Designing an antibody against a DUF6922 protein

The site on this DUF6922 domain-containing protein from Bacteroidota mixes greasy side chains with acids, lysines and amides. A binder has to cover the greasy patches while replacing the hydrogen bonds that their polar neighbours make with water. All structures and effects on binding described here are computed, not measured.

Target sequence: MEKNKIWFIHRILEYGLLRDWVFILKKYGIDEIAQIAINLKDLDKKTISLISVLSGVPKENFLCYNTEASNQKHWNLKKVNE

Starting antibody Fv: VH: DVQLQESGPSLVKPSQTLSLTCSVTGDSISSGFWSWIRKFPGNRLEYMGYVNYDGDTLYNPSLKSRISITRDTSKNQYYLDLNSVTTEDTATYYCANLLNFYWGQGTLVTVSA VL: DIVLTQSPATLSVTPGNSVSLSCRASQSVSTHLHWYQQKSHESPRLLIKFSSKSASGIPSRFSGSGSGTDFTLSINSVETEDFGMYFCQQAWGRLYTFGGGTKLEIK

Computed backbone of the complex, before any changes:
Amino acid sequence: MEKNKIWFIHRILEYGLLRDWVFILKKYGIDEIAQIAINLKDLDKKTISLISVLSGVPKENFLCYNTEASNQKHWNLKKVNE
Amino acid sequence: DVQLQESGPSLVKPSQTLSLTCSVTGDSISSGFWSWIRKFPGNRLEYMGYVNYDGDTLYNPSLKSRISITRDTSKNQYYLDLNSVTTEDTATYYCANLLNFYWGQGTLVTVSA
Amino acid sequence: DIVLTQSPATLSVTPGNSVSLSCRASQSVSTHLHWYQQKSHESPRLLIKFSSKSASGIPSRFSGSGSGTDFTLSINSVETEDFGMYFCQQAWGRLYTFGGGTKLEIK
């Protein structure tokens, strides 16, 4: 049932316990979880760091990776000042 | 059995706004990421951007501020507006949900005087 | 932008023979590389996701390999229905890019 995949992974990444994480890692694999996760806006820094370590995807690729600047909803980015 | 269907004019004049609709059945646009992609003559594909589950957008910088992607969740539709078109915007336009690998059938839009 | 370079641009093959299509990325995309087939007037059809994972319903003669910057789509014993365009797509970042395509045509 692929139509709920993104919603389901999002919920587990936000609210899941370790056993829920093990479940989605076995079901989907880290690469697909990372591809979804980099687009999510509501991940905390600990979650971003964990996915980054497991997948090798840099933290800078994550939408919600933000140090101090206000998060901008547009593509025109703050990349030049990192 | 998720289906995405593009609709809109097939001919647009230069300097006008190209406006397309994607009608989605079998899934709700209130969840996920809903994109526009275009294929130019010569088969080059360009990712244009998305509107997400919160109505937030991400746009390809190559389109600068010409692009707008919006949605109407009550109709389960999302839209592309591309302002100030030129003949170089002639392309087949696809709606897509790339994280689930769904694509519409595509609609050819020709920009010509 | 991550540039994907596909080669060759056109590949002529006699049905029954095997071919390999190349996609090379301008920077590492790990395994975040997908392959599509597109026939005239059709939407793209996913063949291989994440470099090597076959999509549902795809014949086993299609396989993918590679990681980092160098990726290959292999078609073992090409059939007449396989002729068309093939392109790769990266999903390493949020700005997706596509290769220029390889046209597979009958020799």
């Amino acid at each position: 049932m692929e139509k709920n995949k993104i919603w389901f992974i999002h919920r587990i990444l936000e609210y899941g316990l370790l056993r829920d994480w093990v479940f989605i890692l076995k079901k989907y694999g880290i690469d697909e979880i990372a591809q979804i996760a980099i687009n999510l806006k509501d991940l905390d820094k600990k979650t971003i760091s964990l996915i980054s370590v497991l997948s090798g995807v840099p933290k800078e690729n994550f939408l919600c990776y933000n140090t101090e600047a206000s998060n901008q909803k547009h593509w025109n980015l703050k990349k030049v000042n990192e | 059995d998720v289906q995405l269907q593009e609709s809109g004019p097939s001919l647009v004049k230069p300097s006008q706004t190209l406006s397309l609709t994607c009608s989605v059945t079998g899934d709700s646009i209130s969840s996920g990421f809903w994109s526009w992609i275009r294929k130019f003559p010569g088969n080059r594909l360009e990712y244009m951007g998305y509107v997400n589950y919160d109505g937030d957008t991400l746009y390809n910088p190559s389109l600068k501020s010409r692009i707008s992607i919006t949605r109407d969740t009550s109709k389960n539709q999302y839209y592309l507006d591309l302002n100030s078109v030129t003949t170089e915007d002639t392309a087949t336009y696809y709606c897509a949900n790339l994280l689930n690998f769904y694509w519409g059938q595509g609609t050819l839009v020709t920009v010509s005087a | 932008d991550i540039v994907l370079t596909q080669s060759p641009a056109t590949l002529s093959v006699t049905p029954g023979n095997s071919v390999s299509l190349s996609c090379r990325a301008s920077q590492s995309v790990s395994t975040h590389l997908h392959w599509y087939q597109q026939k005239s007037h059709e939407s793209p059809r996913l063949l291989i996701k994440f470099s090597s994972k076959s999509a549902s319903g795809i014949p086993s003669r299609f396989s993918g390999s590679g990681s980092g910057t160098d990726f290959t789509l292999s078609i073992n014993s090409v059939e007449t229905e396989d002729f068309g365009m093939y392109f790769c797509q990266q999903a390493w970042g949020r700005l997706y890019t596509f290769g220029g395509g390889t046209k597979l045509e009958i020799k």

The prefixes H: and L: mark the antibody's heavy and light chains, and unprefixed residues belong to the target. Numbering runs sequentially along each chain. In the starting model, the heavy chain covers Ile6, Ile36 and Leu40 and sets aspartates against Lys41, while the light chain reaches from Asp31 and Gln35 to Pro58 and Leu63. Each trial makes swaps in the current lead, the best design so far.

In trial 1, H:Gly26→Met + H:Tyr59→Phe + H:Asn100→Arg yields a binder predicted to grip the target less firmly than the starting design. The arginine lies against Lys3, whereas the asparagine rested on Ile6, and the backbone of H:Leu99 loses its hydrogen bond to Lys5. A positive charge may be unwelcome among these lysines, but the other swaps could matter despite making no lasting contact.

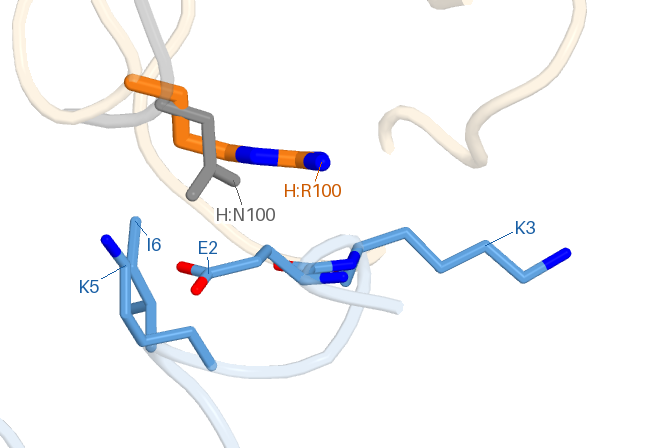
H:Asn100→Arg near Lys3, Lys5 and Ile6, with the old side chain gray, the new one orange and target residues blue. These views use one predicted model apiece and draw its polar contacts as dashes; a bond that most other predictions lack is treated as absent in the text.

According to the structural model, H:Tyr59→His + L:Thr31→Tyr in trial 2 leaves binding essentially unaffected. H:59 stays off the target, and the new tyrosine only grazes Asp31, to which the threonine hydrogen-bonded. That bond seems dispensable, and the starting design remains the current lead.

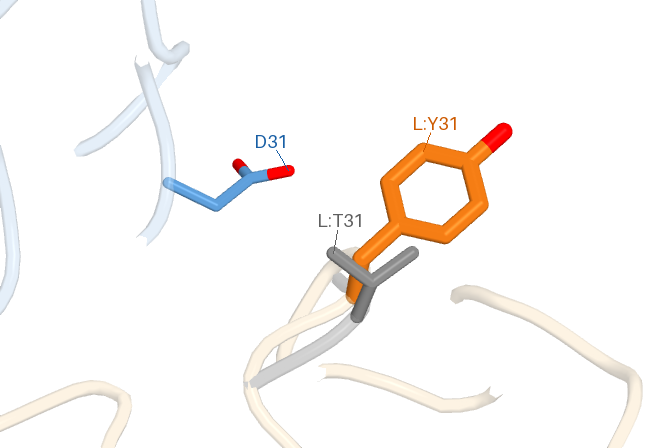
L:Thr31→Tyr beside target Asp31.

In trial 3, H:Asp56→Gln + H:Leu58→Tyr + L:Thr31→Asn is expected to make binding inferior to that of the current lead. Neutral glutamine still touches Lys41 but cannot keep the salt bridge. L:Asn31 bonds to Asp31 as threonine did, though L:His32 stops doing so, and H:58 has no stable contact. Lost charge pairing is a plausible cost, but it is not tested separately.

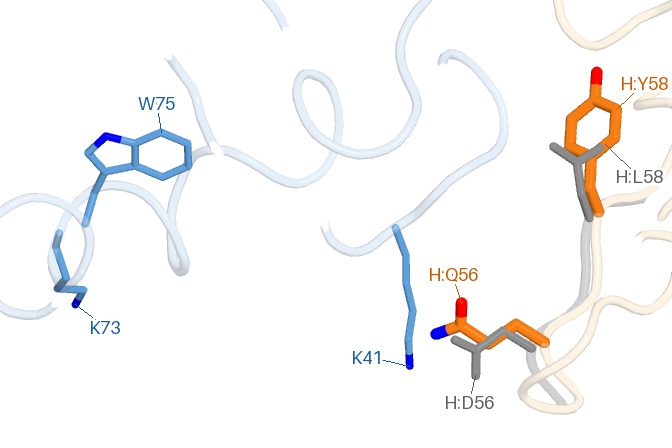
H:Asp56→Gln + H:Leu58→Tyr with target Lys41, Lys73 and Trp75.

Trial 4, H:Tyr50→His + H:Leu58→Ile + L:Phe50→Pro, is predicted to make the antibody bind far worse. No reliable bound arrangement emerges, so there are no new contacts to read. L:Phe50 had lain across Asp31, Glu32 and Gln35. Proline lacks that broad face and constrains the backbone, though the heavy-chain swaps may share the blame.

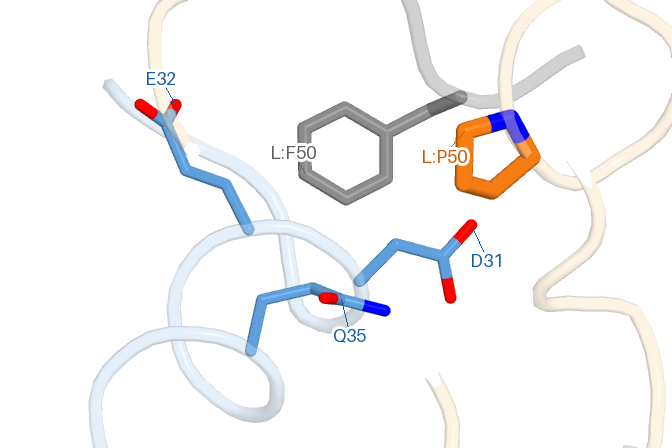
L:Phe50→Pro with target Asp31, Glu32 and Gln35.

Modelled binding under L:Gly93→Leu, trial 5, is improved. Like glycine, the leucine only brushes Ile38 and Asn61, so its own contacts do not explain the gain. Elsewhere, hydrogen bonds form from H:Asn100 to Lys5 and from L:His34 to Gln35. Perhaps replacing a flexible glycine steadies the loop and adjusts how the antibody sits. This design becomes the current lead.

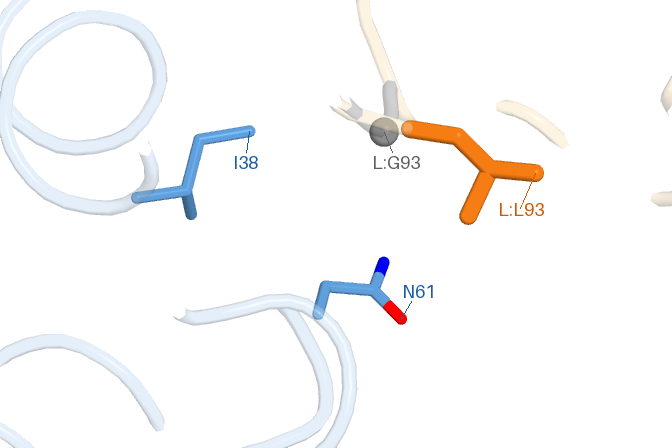
L:Gly93→Leu near target Ile38 and Asn61.

Once L:His32→Gln + L:Ala91→Ser + L:Trp92→Phe is introduced in trial 6, predicted binding is neither tighter nor weaker. Glutamine bonds to the backbone of Asp31, serine takes alanine's place against Gln35, and phenylalanine covers Val57 and Pro58 as tryptophan did. The smaller ring appears sufficient, but the current lead is unchanged.

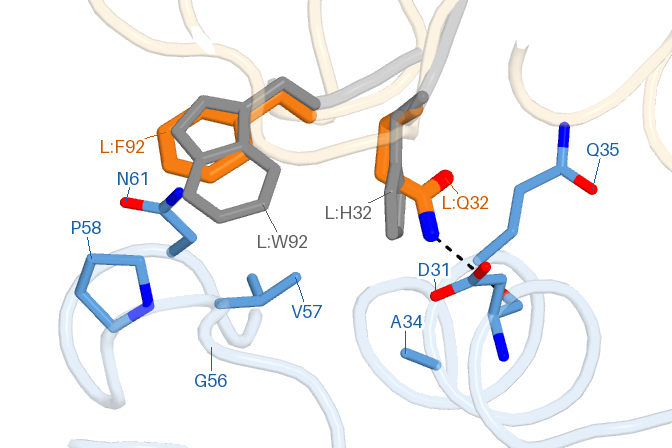
L:Trp92→Phe + L:His32→Gln with target Asp31, Val57, Pro58 and Asn61.

In trial 7, L:Arg94→Tyr yields a binder expected to hold the target less firmly. Tyrosine still lies on Ile38 and Leu63 and adds Phe62, but gives up the contact with Asn39 and the hydrogen bond to the Asn61 backbone. Arginine probably suits this mixed surface because it carries a polar tip on a flexible hydrocarbon stem.

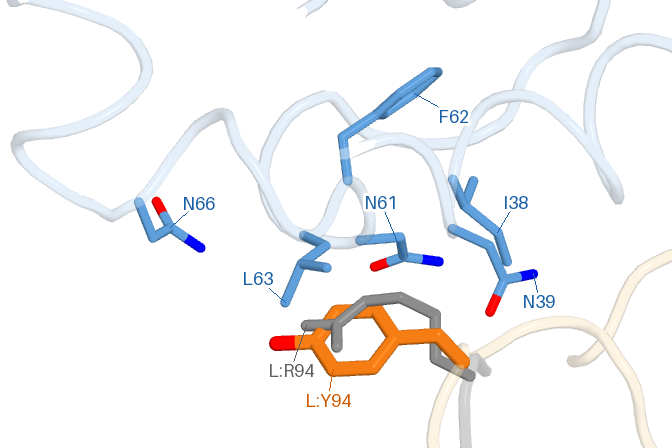
L:Arg94→Tyr among target Ile38, Asn39, Asn61, Phe62 and Leu63.

According to the model, L:His32→Gln alone, in trial 8, leaves binding about the same. Histidine leans on Asp31 and hydrogen-bonds to it, whereas glutamine bonds to its backbone. Either polar arrangement seems to serve, and the current lead stands.

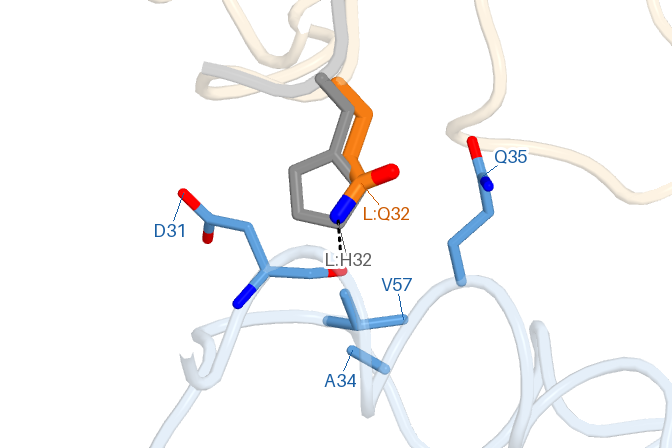
L:His32→Gln with target Asp31, Ala34, Gln35 and Val57.

In trial 9, H:Phe101→Tyr + L:His32→Gln + L:Trp92→Phe makes the antibody superior to the current lead in predicted binding. Where phenylalanine had no lasting contact, H:Tyr101 uses its added hydroxyl to reach Glu32 and Gln35 with hydrogen bonds. L:Gln32 joins L:Phe92 on Val57, and salt bridges link L:Lys49 to Glu32 and L:Lys53 to Asp31. The light-chain swaps looked neutral earlier, which hints at the tyrosine, but it is not tested alone. All three are carried forward.

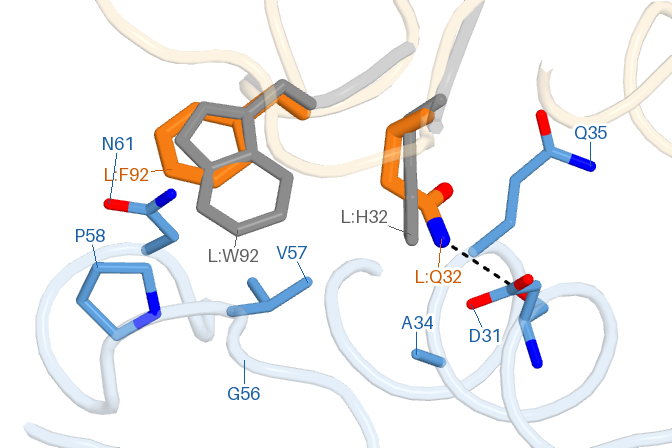
L:Trp92→Phe + L:His32→Gln near target Asp31, Gln35, Val57 and Pro58.

Trial 10, H:Gly26→Pro + H:Tyr102→His + L:Phe92→Thr, makes the modelled antibody bind much as before. The heavy-chain positions let go of Glu2 and Lys3. Threonine leaves Val57 and Pro58 but keeps the backbone bond to Asn61 and adds one from its side chain. Polar gains may offset the lost packing, and the swaps are not kept.

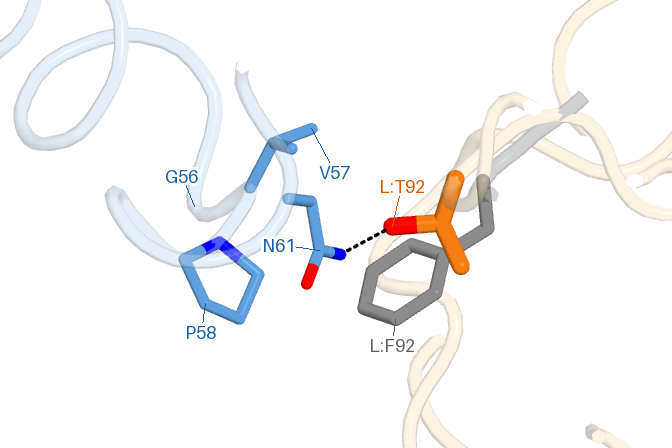
L:Phe92→Thr with target Gly56, Val57, Pro58 and Asn61.

Predicted binding under H:Leu99→Val + L:Phe50→Met, trial 11, is severely impaired. The shorter valine keeps Ile6 and Ile36 but no longer reaches Gln35, and H:Tyr101 loses its hold on Glu32 and Gln35. Methionine touches the same residues as the ring it replaces, though touching need not mean fitting. Either swap could have loosened the region around Gln35.

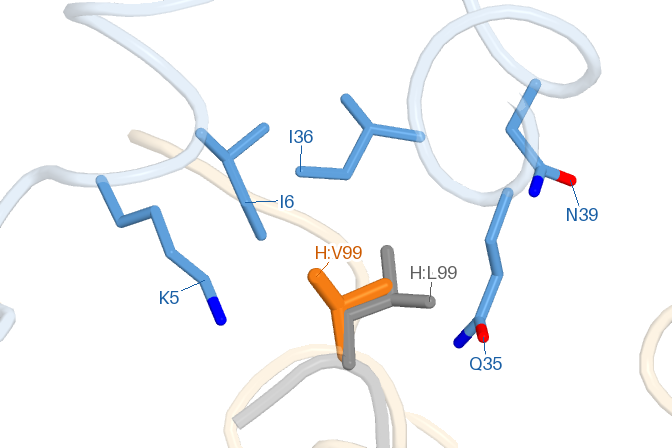
H:Leu99→Val among target Ile6, Gln35 and Ile36.

Once H:Tyr101→Phe + L:Ala91→Ser + L:Leu93→Gly is introduced in trial 12, the antibody becomes a weaker binder in the model. Without the hydroxyl, H:101 loses its bonds to Glu32 and Gln35. Contacts at L:91 and L:93 look unchanged, but the bond from L:His34 to Gln35, which arrived with L:Leu93, disappears. Two adopted swaps are undone together, so their shares cannot be separated.

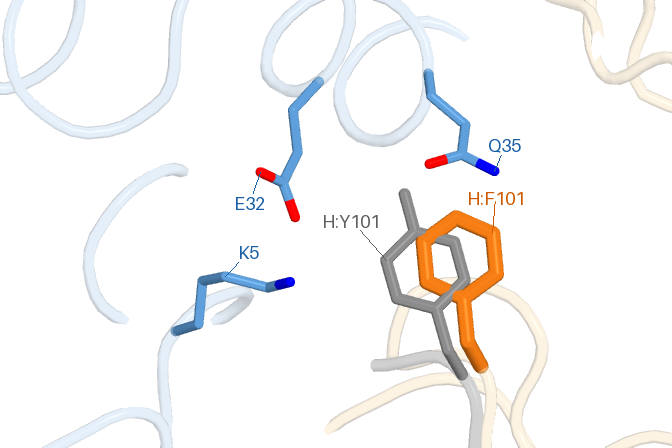
H:Tyr101→Phe with target Lys5, Glu32 and Gln35.

In trial 13, H:Phe33→Tyr + H:Leu98→Ile + H:Tyr101→Phe yields a binder with a looser predicted grip than the current lead. H:Tyr33 gains a bond to the Asn39 backbone, but both it and H:Tyr53 come off Leu40. H:98 stays out of contact, and H:101 again loses its hydrogen bonds. That loss and the uncovering of Leu40 may both contribute.

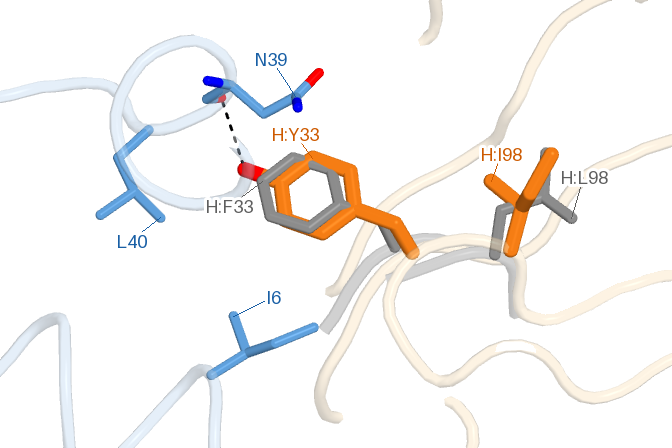
H:Phe33→Tyr + H:Leu98→Ile with target Ile6, Asn39 and Leu40.

According to the structural model, H:Leu99→Phe + L:Thr31→Asn in trial 14 increases binding. Phenylalanine keeps leucine's contacts with Lys5, Ile6, Gln35 and Ile36 and extends to Asn39, which H:Tyr50 now also engages. L:Asn31 retains the bond to Asp31 and nestles against it. Fuller packing plausibly outweighs the loss of contact between H:Tyr101 and Glu32, though neither swap is isolated. Both enter the current lead.

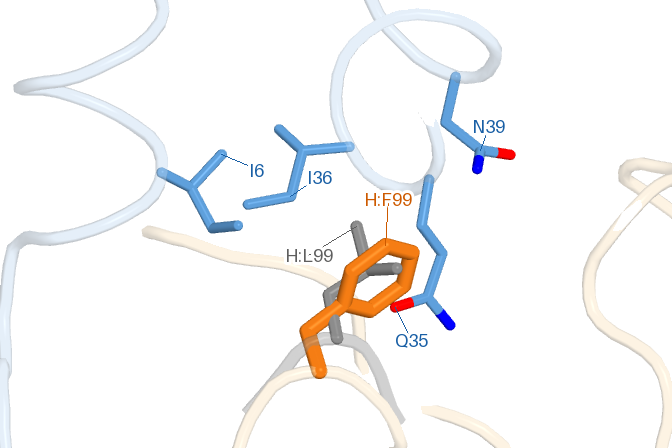
H:Leu99→Phe among target Ile6, Gln35, Ile36 and Asn39.

In trial 15, L:Arg94→Tyr is expected to make binding inferior to that of the current lead. The ring preserves packing on Ile38 and Leu63 but drops the hydrogen bond that arginine now makes to Asn39, and the salt bridge from H:Asp54 to Lys41 also goes. Both tests of this swap forfeit contact with Asn39, suggesting that reaching it is part of arginine's value.

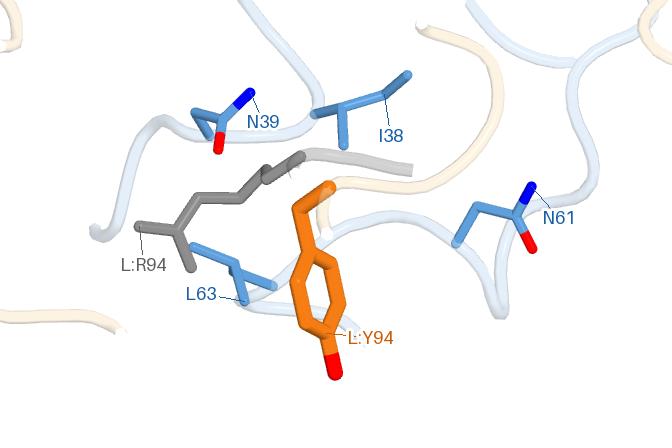
L:Arg94→Tyr with target Ile38, Asn39, Asn61 and Leu63.

Trial 16, H:Asn100→Glu + L:Gln32→Ser + L:Lys49→His, is predicted to make the antibody bind worse. Glutamate turns a hydrogen bond with Lys5 into a salt bridge, but the backbone of H:Phe99 releases that lysine. The short serine loses Val57 and the Asp31 backbone, and L:49 gives up a glancing contact with Glu32. The new charge pair apparently cannot repay these losses.

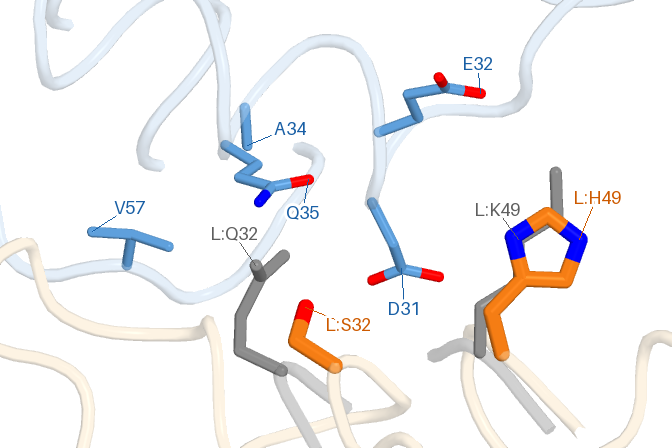
L:Gln32→Ser + L:Lys49→His with target Asp31, Glu32 and Val57.

The best design overall comes from trial 14 and is predicted to bind far better than the start, with a confidently modelled interface. It carries H:Leu99→Phe + H:Phe101→Tyr + L:Thr31→Asn + L:His32→Gln + L:Trp92→Phe + L:Gly93→Leu.

Final sequence: VH: DVQLQESGPSLVKPSQTLSLTCSVTGDSISSGFWSWIRKFPGNRLEYMGYVNYDGDTLYNPSLKSRISITRDTSKNQYYLDLNSVTTEDTATYYCANLFNYYWGQGTLVTVSA VL: DIVLTQSPATLSVTPGNSVSLSCRASQSVSNQLHWYQQKSHESPRLLIKFSSKSASGIPSRFSGSGSGTDFTLSINSVETEDFGMYFCQQAFLRLYTFGGGTKLEIK

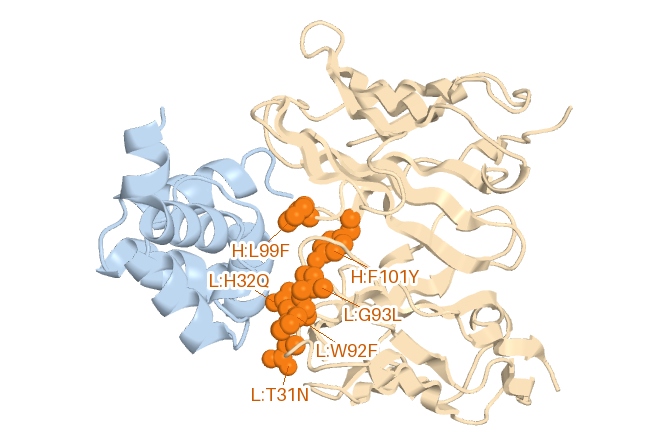
The final complex, with the target pale blue, the binder pale orange and side chains that differ from the start as orange spheres.

Against this target, the predictions favor large nonpolar side chains at the centre: H:Phe99 and H:Phe33 over Ile6, Ile36, Asn39 and Leu40, and L:Phe50 across Asp31, Glu32 and Gln35. Around them they favor matched polar partners, with aspartates at H:54 and H:56 for Lys41, asparagine at H:100 for Lys5, and arginine at L:94 to span Ile38, Asn39 and Leu63. Leucine is preferred to glycine at L:93, and tyrosine at H:101 accompanies the better designs, although neither is a main contact in the final model. L:31, L:32 and L:92 are more tolerant.

The clearest swap to avoid is tyrosine at L:94. Evidence from combined swaps also argues against shrinking H:99, removing the ring at L:50, neutralizing H:56 or putting a charge at H:100.